The target is a bacterial DinB-like domain-containing protein.

Target sequence: MATPTPKEQFLDAYQREHATTMRVLRAYPPDQLDLRPHPASKTARELAWVFVLERGLGTKVYHNEFAGGVPSGKPPQPPESWDALLGALEKAHKDLGDLVRSTPDAKLSEKVKFMTGPKTLGDWSRMAFLWFMLHDEIHHRGQFSVYLRIAGGKVPSIYGPSADEPWL

Starting minibinder sequence: GNPFGKSLEDAKDDLAEFISWYEEDVEDGKLDENDRYLQQGYEIYERLENADSLDEDEADDLVDEAYLFLIYLYWKDLVGN

Modelled complex:
Amino acid sequence: MATPTPKEQFLDAYQREHATTMRVLRAYPPDQLDLRPHPASKTARELAWVFVLERGLGTKVYHNEFAGGVPSGKPPQPPESWDALLGALEKAHKDLGDLVRSTPDAKLSEKVKFMTGPKTLGDWSRMAFLWFMLHDEIHHRGQFSVYLRIAGGKVPSIYGPSADEPWL
Amino acid sequence: GNPFGKSLEDAKDDLAEFISWYEEDVEDGKLDENDRYLQQGYEIYERLENADSLDEDEADDLVDEAYLFLIYLYWKDLVGN
Repeated sequence: MATPTPKEQFLDAYQREHATTMRVLRAYPPDQLDLRPHPASKTARELAWVFVLERGLGTKVYHNEFAGGVPSGKPPQPPESWDALLGALEKAHKDLGDLVRSTPDAKLSEKVKFMTGPKTLGDWSRMAFLWFMLHDEIHHRGQFSVYLRIAGGKVPSIYGPSADEPWL
Repeated sequence: GNPFGKSLEDAKDDLAEFISWYEEDVEDGKLDENDRYLQQGYEIYERLENADSLDEDEADDLVDEAYLFLIYLYWKDLVGN
């Protein structure tokens, strides 16, 4: 097989990481969604909602919606039901994936506007922002696995064995 | 400049909408009335209402500040756990 293109590399990682994220989220006990480990921290529901928000933000940045101001409408709030939240994530994941698949490689290299630092609106290529979003998912998934342990759930393998899945 | 191509009135309208959402959350008990971002929103809005005394460059800077603040509000819920 020839060397994968940047789009192919991203889509492969995007799908693999999503499968891992869903294993972690589906292990979470739905009666513990209001768990807040520290007053400055998000609840488990709020943290899980970040995964949906990221895909929504990624789509808006992809369409350069921040170059002309701010998108209209109240940012969506997490549904009460765990099943509805997970369903929203699966839909958001599929929709953004389909958008990227349908995008010509040249368009993925083009620049769009978003925050690049404190009080600074700057340039991102679409591809760079997609990777930023995926890295942020991995970061927050790591945090969520700690919530899962505290809530009494079983933490699955993530890149390797875990205490609950030791690969014996 | 004014990279967003927005007027002072655009900025006031957009900021007022976000403030109304935060005020609704305060009324519902979901947000503290002294929330830092709500208070910052009020401060910027008051300056936008008084912007007729500003020169063109100052008004453009205020519009830019308002939109950077609004954009940050979309981002802050994704970060800072």

All structures and outcomes here are model predictions, untested by experiment.

## Round 1: Phe18

What happens with tyrosine in place of the binder's Phe18, which lies in helix 1 against target Val70?

Prediction: The design ranks higher and becomes the baseline. Tyr18 keeps the Val70 contact and hydrogen-bonds to the backbone of target Pro71, while the salt bridge to target Lys74 moves from binder Asp25 to Glu24. A polar tip may suit this exposed stretch of backbone.

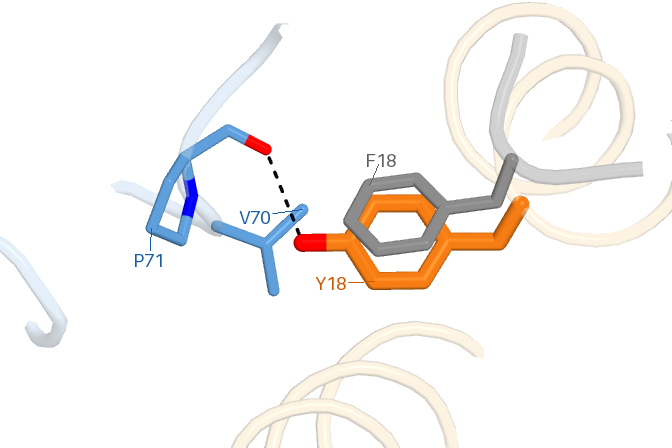
Tyrosine (orange) in place of Phe18 (gray), with target Val70 and Pro71 (blue). The close-ups each come from a single predicted structure, whose polar contacts are dashed; a bond that most other predictions lack is treated as absent in the text.

## Round 2: Asn81

The binder's last residue, Asn81, only grazes target Gln143. What does aspartate do in its place?

Prediction: Predicted affinity increases, and the mutation is kept. Asp81 rests against target His139 and hydrogen-bonds to it and to Gln143. Chain ends tend to be mobile, so losing asparagine may matter as much as gaining these bonds.

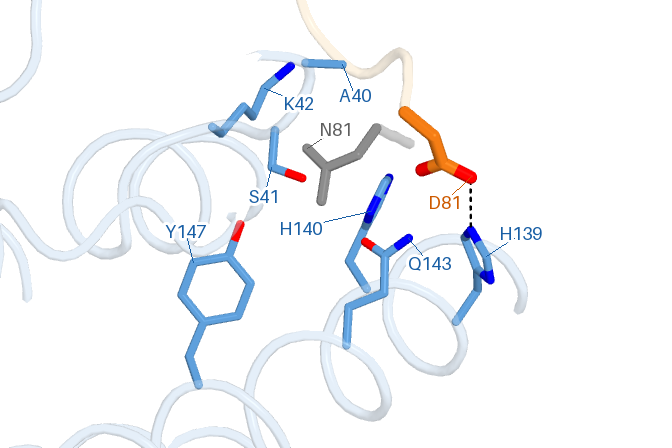
Aspartate in place of Asn81, with target Lys42, His139, His140 and Gln143.

## Round 3: Trp21

In binder helix 1, Trp21 lies across target Gly73 and Lys74. How does threonine fare in its place?

Prediction: This is a poorer predicted binder, so tryptophan stays. Thr21 reaches Lys74 but not Gly73, suggesting that a small side chain cannot cover this loop as the broad indole ring does.

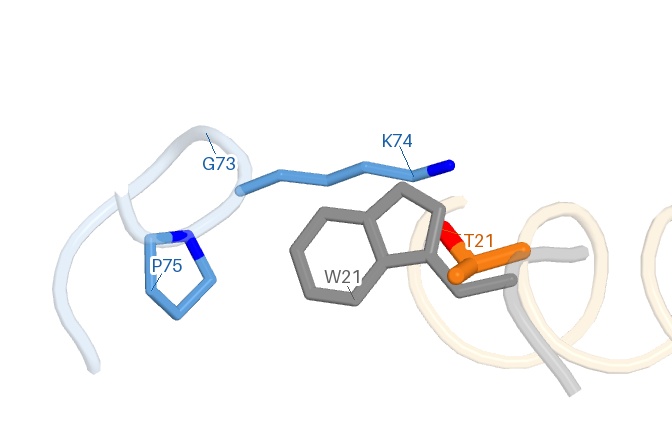
Threonine in place of Trp21, with target Gly73, Lys74 and Pro75.

## Round 4: Lys6 and Tyr67

Binder loop residue Lys6 brushes target Gly68 and Gly69, while Tyr67 in helix 3 rests on target Gly69 and Val70. What follows from arginine in place of Lys6 and glutamate in place of Tyr67?

Prediction: The ranking hardly moves, and neither mutation is kept. Arg6 brushes Gly68, and Glu67 hydrogen-bonds to the Val70 backbone. Binder Glu17 and Tyr18 lose their hydrogen bonds to the target, so gains and losses may cancel.

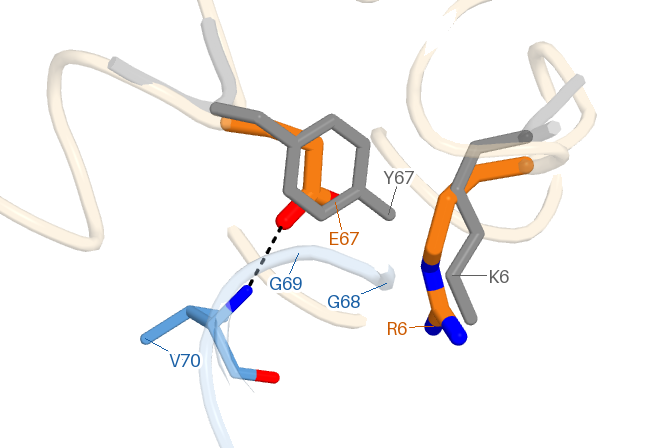
Arginine in place of Lys6 and glutamate in place of Tyr67, with target Gly68, Gly69 and Val70.

## Round 5: Pro3 and Leu78

Binder loop residue Pro3 skims target Ala67, and Leu78 in helix 3 contacts target Leu53, Leu57 and Pro75. What about glutamine in place of Pro3 with threonine in place of Leu78?

Prediction: The pair ranks better, and both join the baseline. Gln3 skims target Ala67 and Leu121; Thr78 keeps Leu53 and Pro75. Binder Phe4 gains contact with target Gly68 and Gly69, and binder Ile71 with Gly69, although the hydrogen bonds from binder Glu17 and Tyr18 disappear. The binder may settle closer to these glycines, but neither mutation can be credited alone.

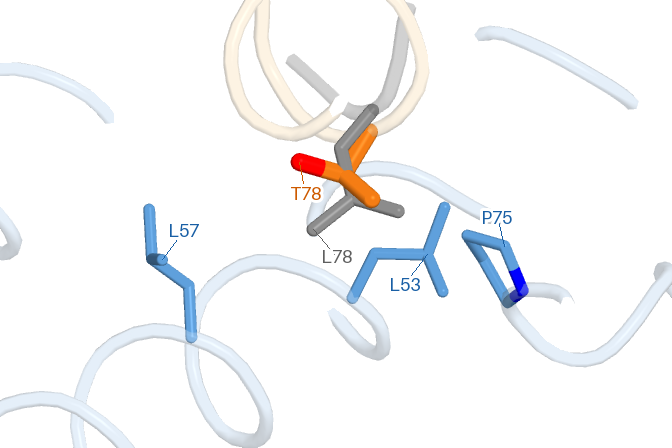
Threonine in place of Leu78, with target Leu53, Leu57 and Pro75.

## Round 6: Asp81

The binder's terminal Asp81 now makes only glancing contact with target Lys42, His139, His140 and Gln143. What if glycine takes its place?

Prediction: Predicted affinity is about the same, and aspartate remains. Gly81 just grazes Gln143, suggesting that the aspartate side chain contributes little in this baseline.

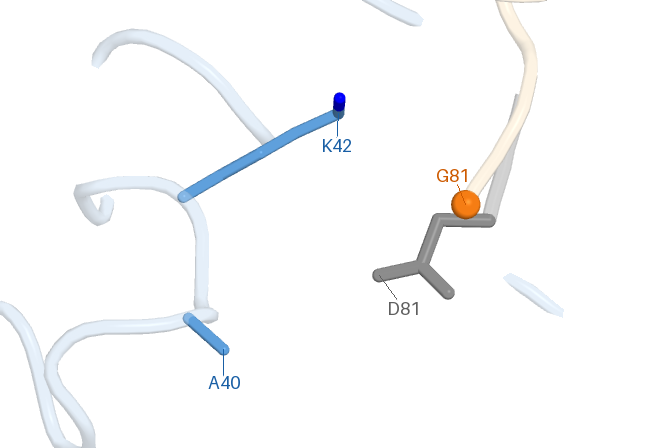
Glycine in place of Asp81, with target Ala40 and Lys42.

## Round 7: Tyr18

How does the binder respond to arginine in place of Tyr18, which leans on target Val70?

Prediction: It ranks about level with the baseline, which keeps tyrosine. Arg18 scarcely reaches Val70, and binder Tyr74 loses contact with target Pro75. Both side chains tested here have polar tips, which may matter more than a ring.

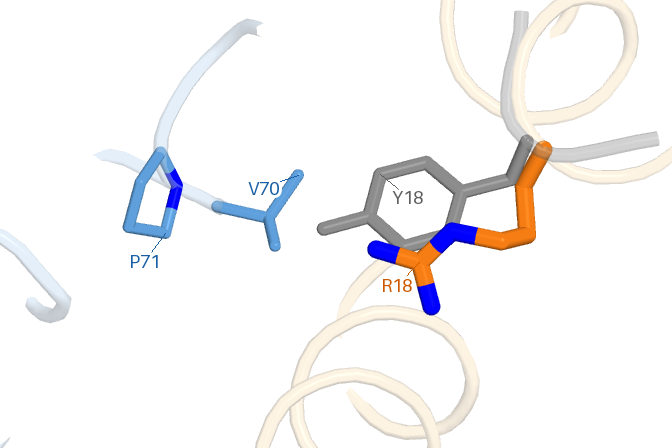
Arginine in place of Tyr18, with target Val70 and Pro71.

## Round 8: Ile71

In binder helix 3, Ile71 nestles among target Phe66, Gly69, Phe114 and Met115. What is the effect of leucine in its place?

Prediction: Predicted affinity decreases, and isoleucine stays. Leu71 keeps the three hydrophobic partners but loses Gly69, as does binder Phe4; binder Tyr74 loses target Val70. New hydrogen bonds elsewhere do not compensate. Since the two side chains are isomers, shape is the likely cause.

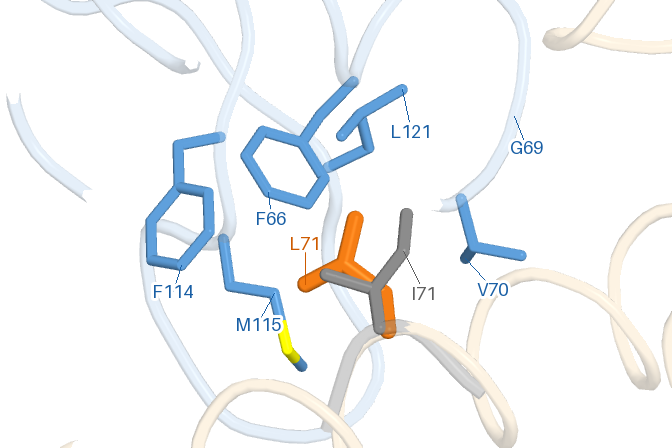
Leucine in place of Ile71, with target Phe66, Gly69, Phe114 and Met115.

## Round 9: Phe4

Phe4, in the binder's opening loop, touches target Gly68, Gly69 and Leu121. What comes of tyrosine in its place?

Prediction: The two designs are comparable by the score, and phenylalanine is retained. Tyr4 holds Gly68 and Leu121 but not Gly69, while binder Tyr72 picks up target Met115. The shared ring probably does most of the work.

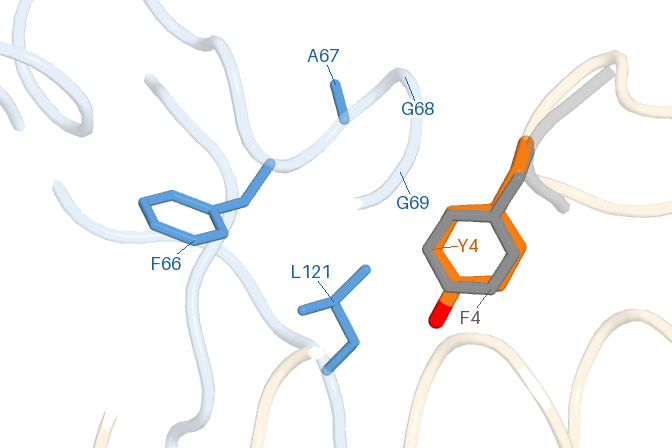
Tyrosine in place of Phe4, with target Gly68, Gly69 and Leu121.

## Round 10: Tyr74

Tyr74, in binder helix 3, is surrounded by target Leu57, Lys60, Phe66, Val70, Pro71 and Pro75. How does phenylalanine do in its place?

Prediction: The ranking is essentially unchanged, and tyrosine stays. Phe74 keeps every partner except Val70, which suggests that this largely hydrophobic site has little need for the hydroxyl.

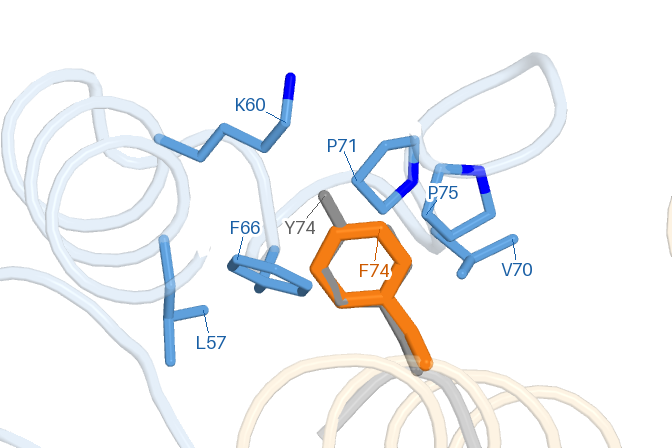
Phenylalanine in place of Tyr74, with target Leu57, Lys60, Phe66, Val70, Pro71 and Pro75.

## Round 11: Tyr67

What happens with arginine in place of the binder's Tyr67, which now rests on target Gly69?

Prediction: The design ranks far lower and is dropped. Arg67 still touches Gly69, but binder Phe4 and Ile71 lose it, and binder Tyr74 loses target Val70. Glutamate was tolerated here in round 4, alongside another mutation, so arginine's positive charge or length may be what unsettles the loop.

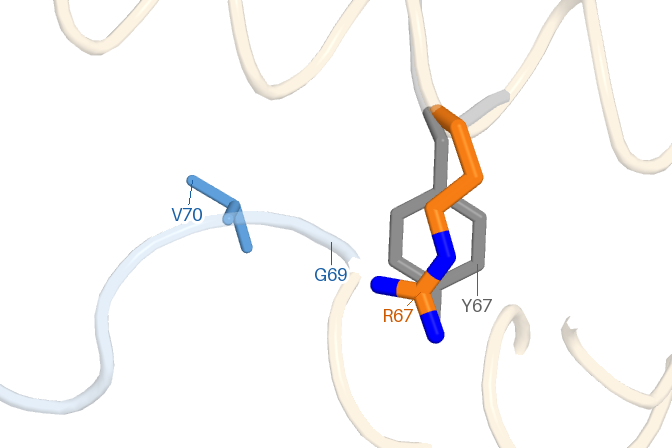
Arginine in place of Tyr67, with target Gly69 and Val70.

## Round 12: Phe4 and Ile71

Binder Phe4 contacts target Gly68, Gly69 and Leu121; binder Ile71 contacts target Phe66, Gly69, Phe114 and Met115. What results from lysine in place of Phe4 and methionine in place of Ile71?

Prediction: This is a much poorer predicted binder, and neither mutation is kept. Lys4 touches target Ala67 and Gly68, while Met71 trades Gly69 for Leu121. Binder Tyr74 and Val79 also lose some packing. Losing the ring, the branched shape or both could be responsible.

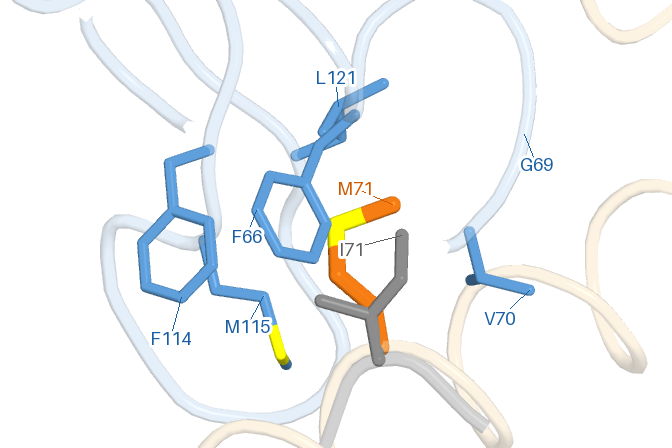
Methionine in place of Ile71, with target Phe66, Gly69, Phe114, Met115 and Leu121.

## Round 13: Asp81

What does threonine do in place of the binder's Asp81, which lightly touches target Lys42, His139, His140 and Gln143?

Prediction: Predicted affinity holds roughly steady, and the baseline stands. Thr81 sits against His140 and Gln143 and hydrogen-bonds to the latter. Extra contacts at a flexible end seem to count for little.

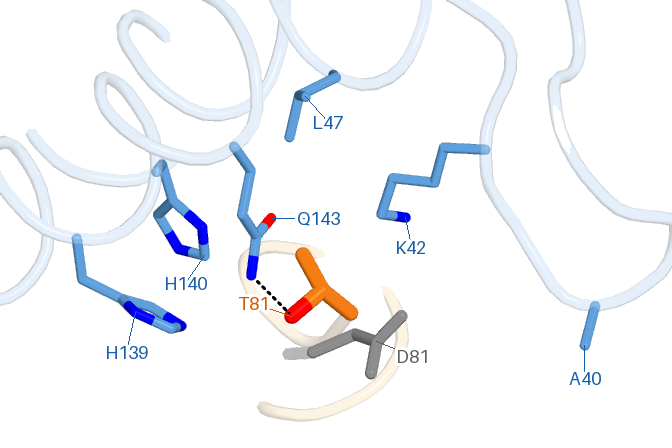
Threonine in place of Asp81, with target Lys42, His139, His140 and Gln143.

## Round 14: Glu24

Glu24, in binder helix 1, only just reaches target Lys74. What if asparagine takes its place?

Prediction: The design ranks about the same and is not adopted. Asn24 has no lasting target contact, so the charge pairing was probably worth little, as is common on solvent-exposed surfaces.

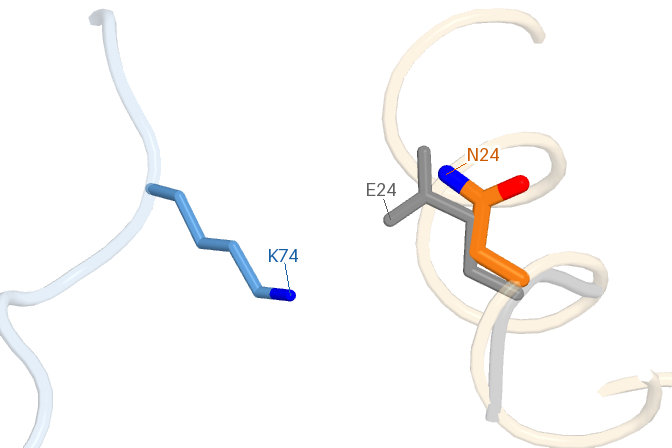
Asparagine in place of Glu24, with target Lys74.

## Round 15: Asp10 and Trp21

In binder helix 1, Asp10 makes no stable target contact, while Trp21 covers target Gly73 and Lys74. How does glutamate fare in place of each?

Prediction: The pair is inferior by the score and is discarded. Glu10 finds no steady partner. Glu21 keeps both contacts and hydrogen-bonds to the Lys74 backbone. Binder Tyr18 and Asp25 gain polar contacts, while binder Val79 loses target Leu53. These contacts do not readily explain the result; round 3 points to the missing indole, though Glu10 cannot be excluded.

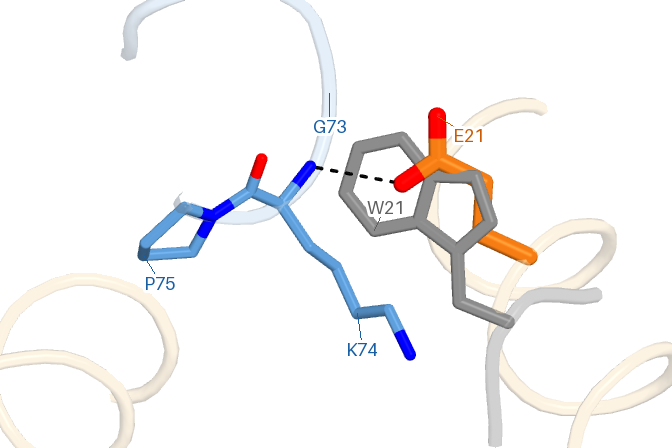
Glutamate in place of Trp21, with target Gly73, Lys74 and Pro75.

## Round 16: Glu24

What is the effect of glycine in place of the binder's Glu24, with its faint contact to target Lys74?

Prediction: There is little change in rank, and glutamate remains. Gly24 makes no steady contact with the target, again suggesting that this side chain is dispensable.

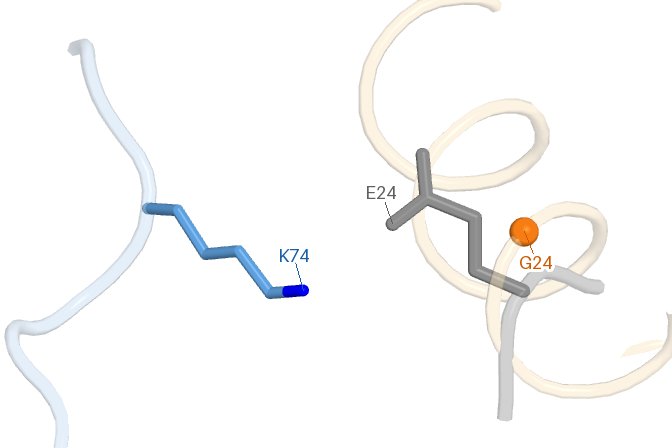
Glycine in place of Glu24, with target Lys74.

## Round 17: Phe4 and Tyr67

Binder Phe4 lies against target Gly68, Gly69 and Leu121, and binder Tyr67 shares Gly69. What follows from leucine in place of both?

Prediction: The design ranks worse, and the baseline stands. Leu4 touches target Ala67 and Leu121 but neither glycine, and Leu67 has no persistent contact. Flat rings may cover glycine backbone better, though the two effects cannot be separated and round 4 tolerated a ringless position 67.

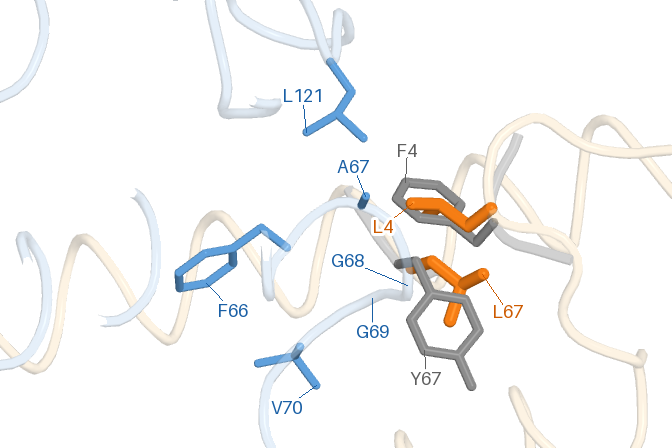
Leucine in place of Phe4 and Tyr67, with target Ala67, Gly68, Gly69 and Leu121.

## The final design

The best design is the baseline from round 5, which ranks far higher than the start. It carries glutamine in place of Pro3, tyrosine in place of Phe18, threonine in place of Leu78 and aspartate in place of Asn81, and its interface is predicted with confidence.

Final sequence: GNQFGKSLEDAKDDLAEYISWYEEDVEDGKLDENDRYLQQGYEIYERLENADSLDEDEADDLVDEAYLFLIYLYWKDTVGD

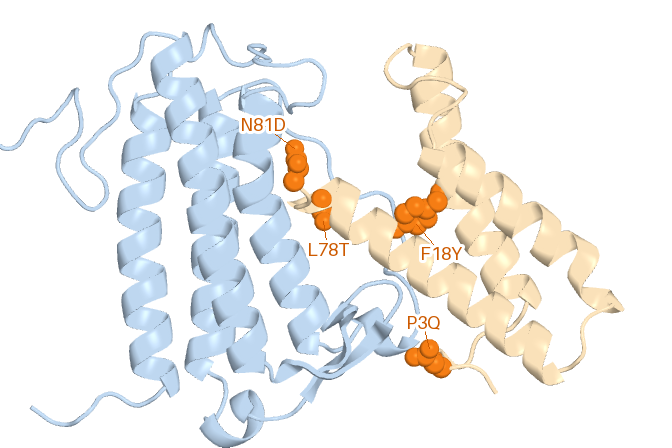
The final complex, with the target pale blue, the binder pale orange and the mutated side chains as orange spheres.

## What this target wants

The predictions favor a hydrophobic face on binder helix 3. Isoleucine suits position 71, against target Phe66, Gly69, Phe114 and Met115, and either tyrosine or phenylalanine suits position 74. Binder Trp75 and Val79 also pack extensively, though neither was varied. Threonine fits at 78, but was tested only together with Gln3.

Along the target's glycine-rich stretch from Gly68 to Pro75, the predictions favor an aromatic ring at binder position 4, tryptophan at 21 and a polar-tipped side chain at 18, with tyrosine serving well at 67. Binder position 24 is permissive, and aspartate, glycine and threonine rank alike at 81.

The changes to avoid in the binder are arginine at 67, leucine at 71 and giving up Trp21. Both paired mutations that removed the ring at position 4 also rank lower. Added hydrogen bonds do not reliably raise predicted affinity, particularly when close packing is lost.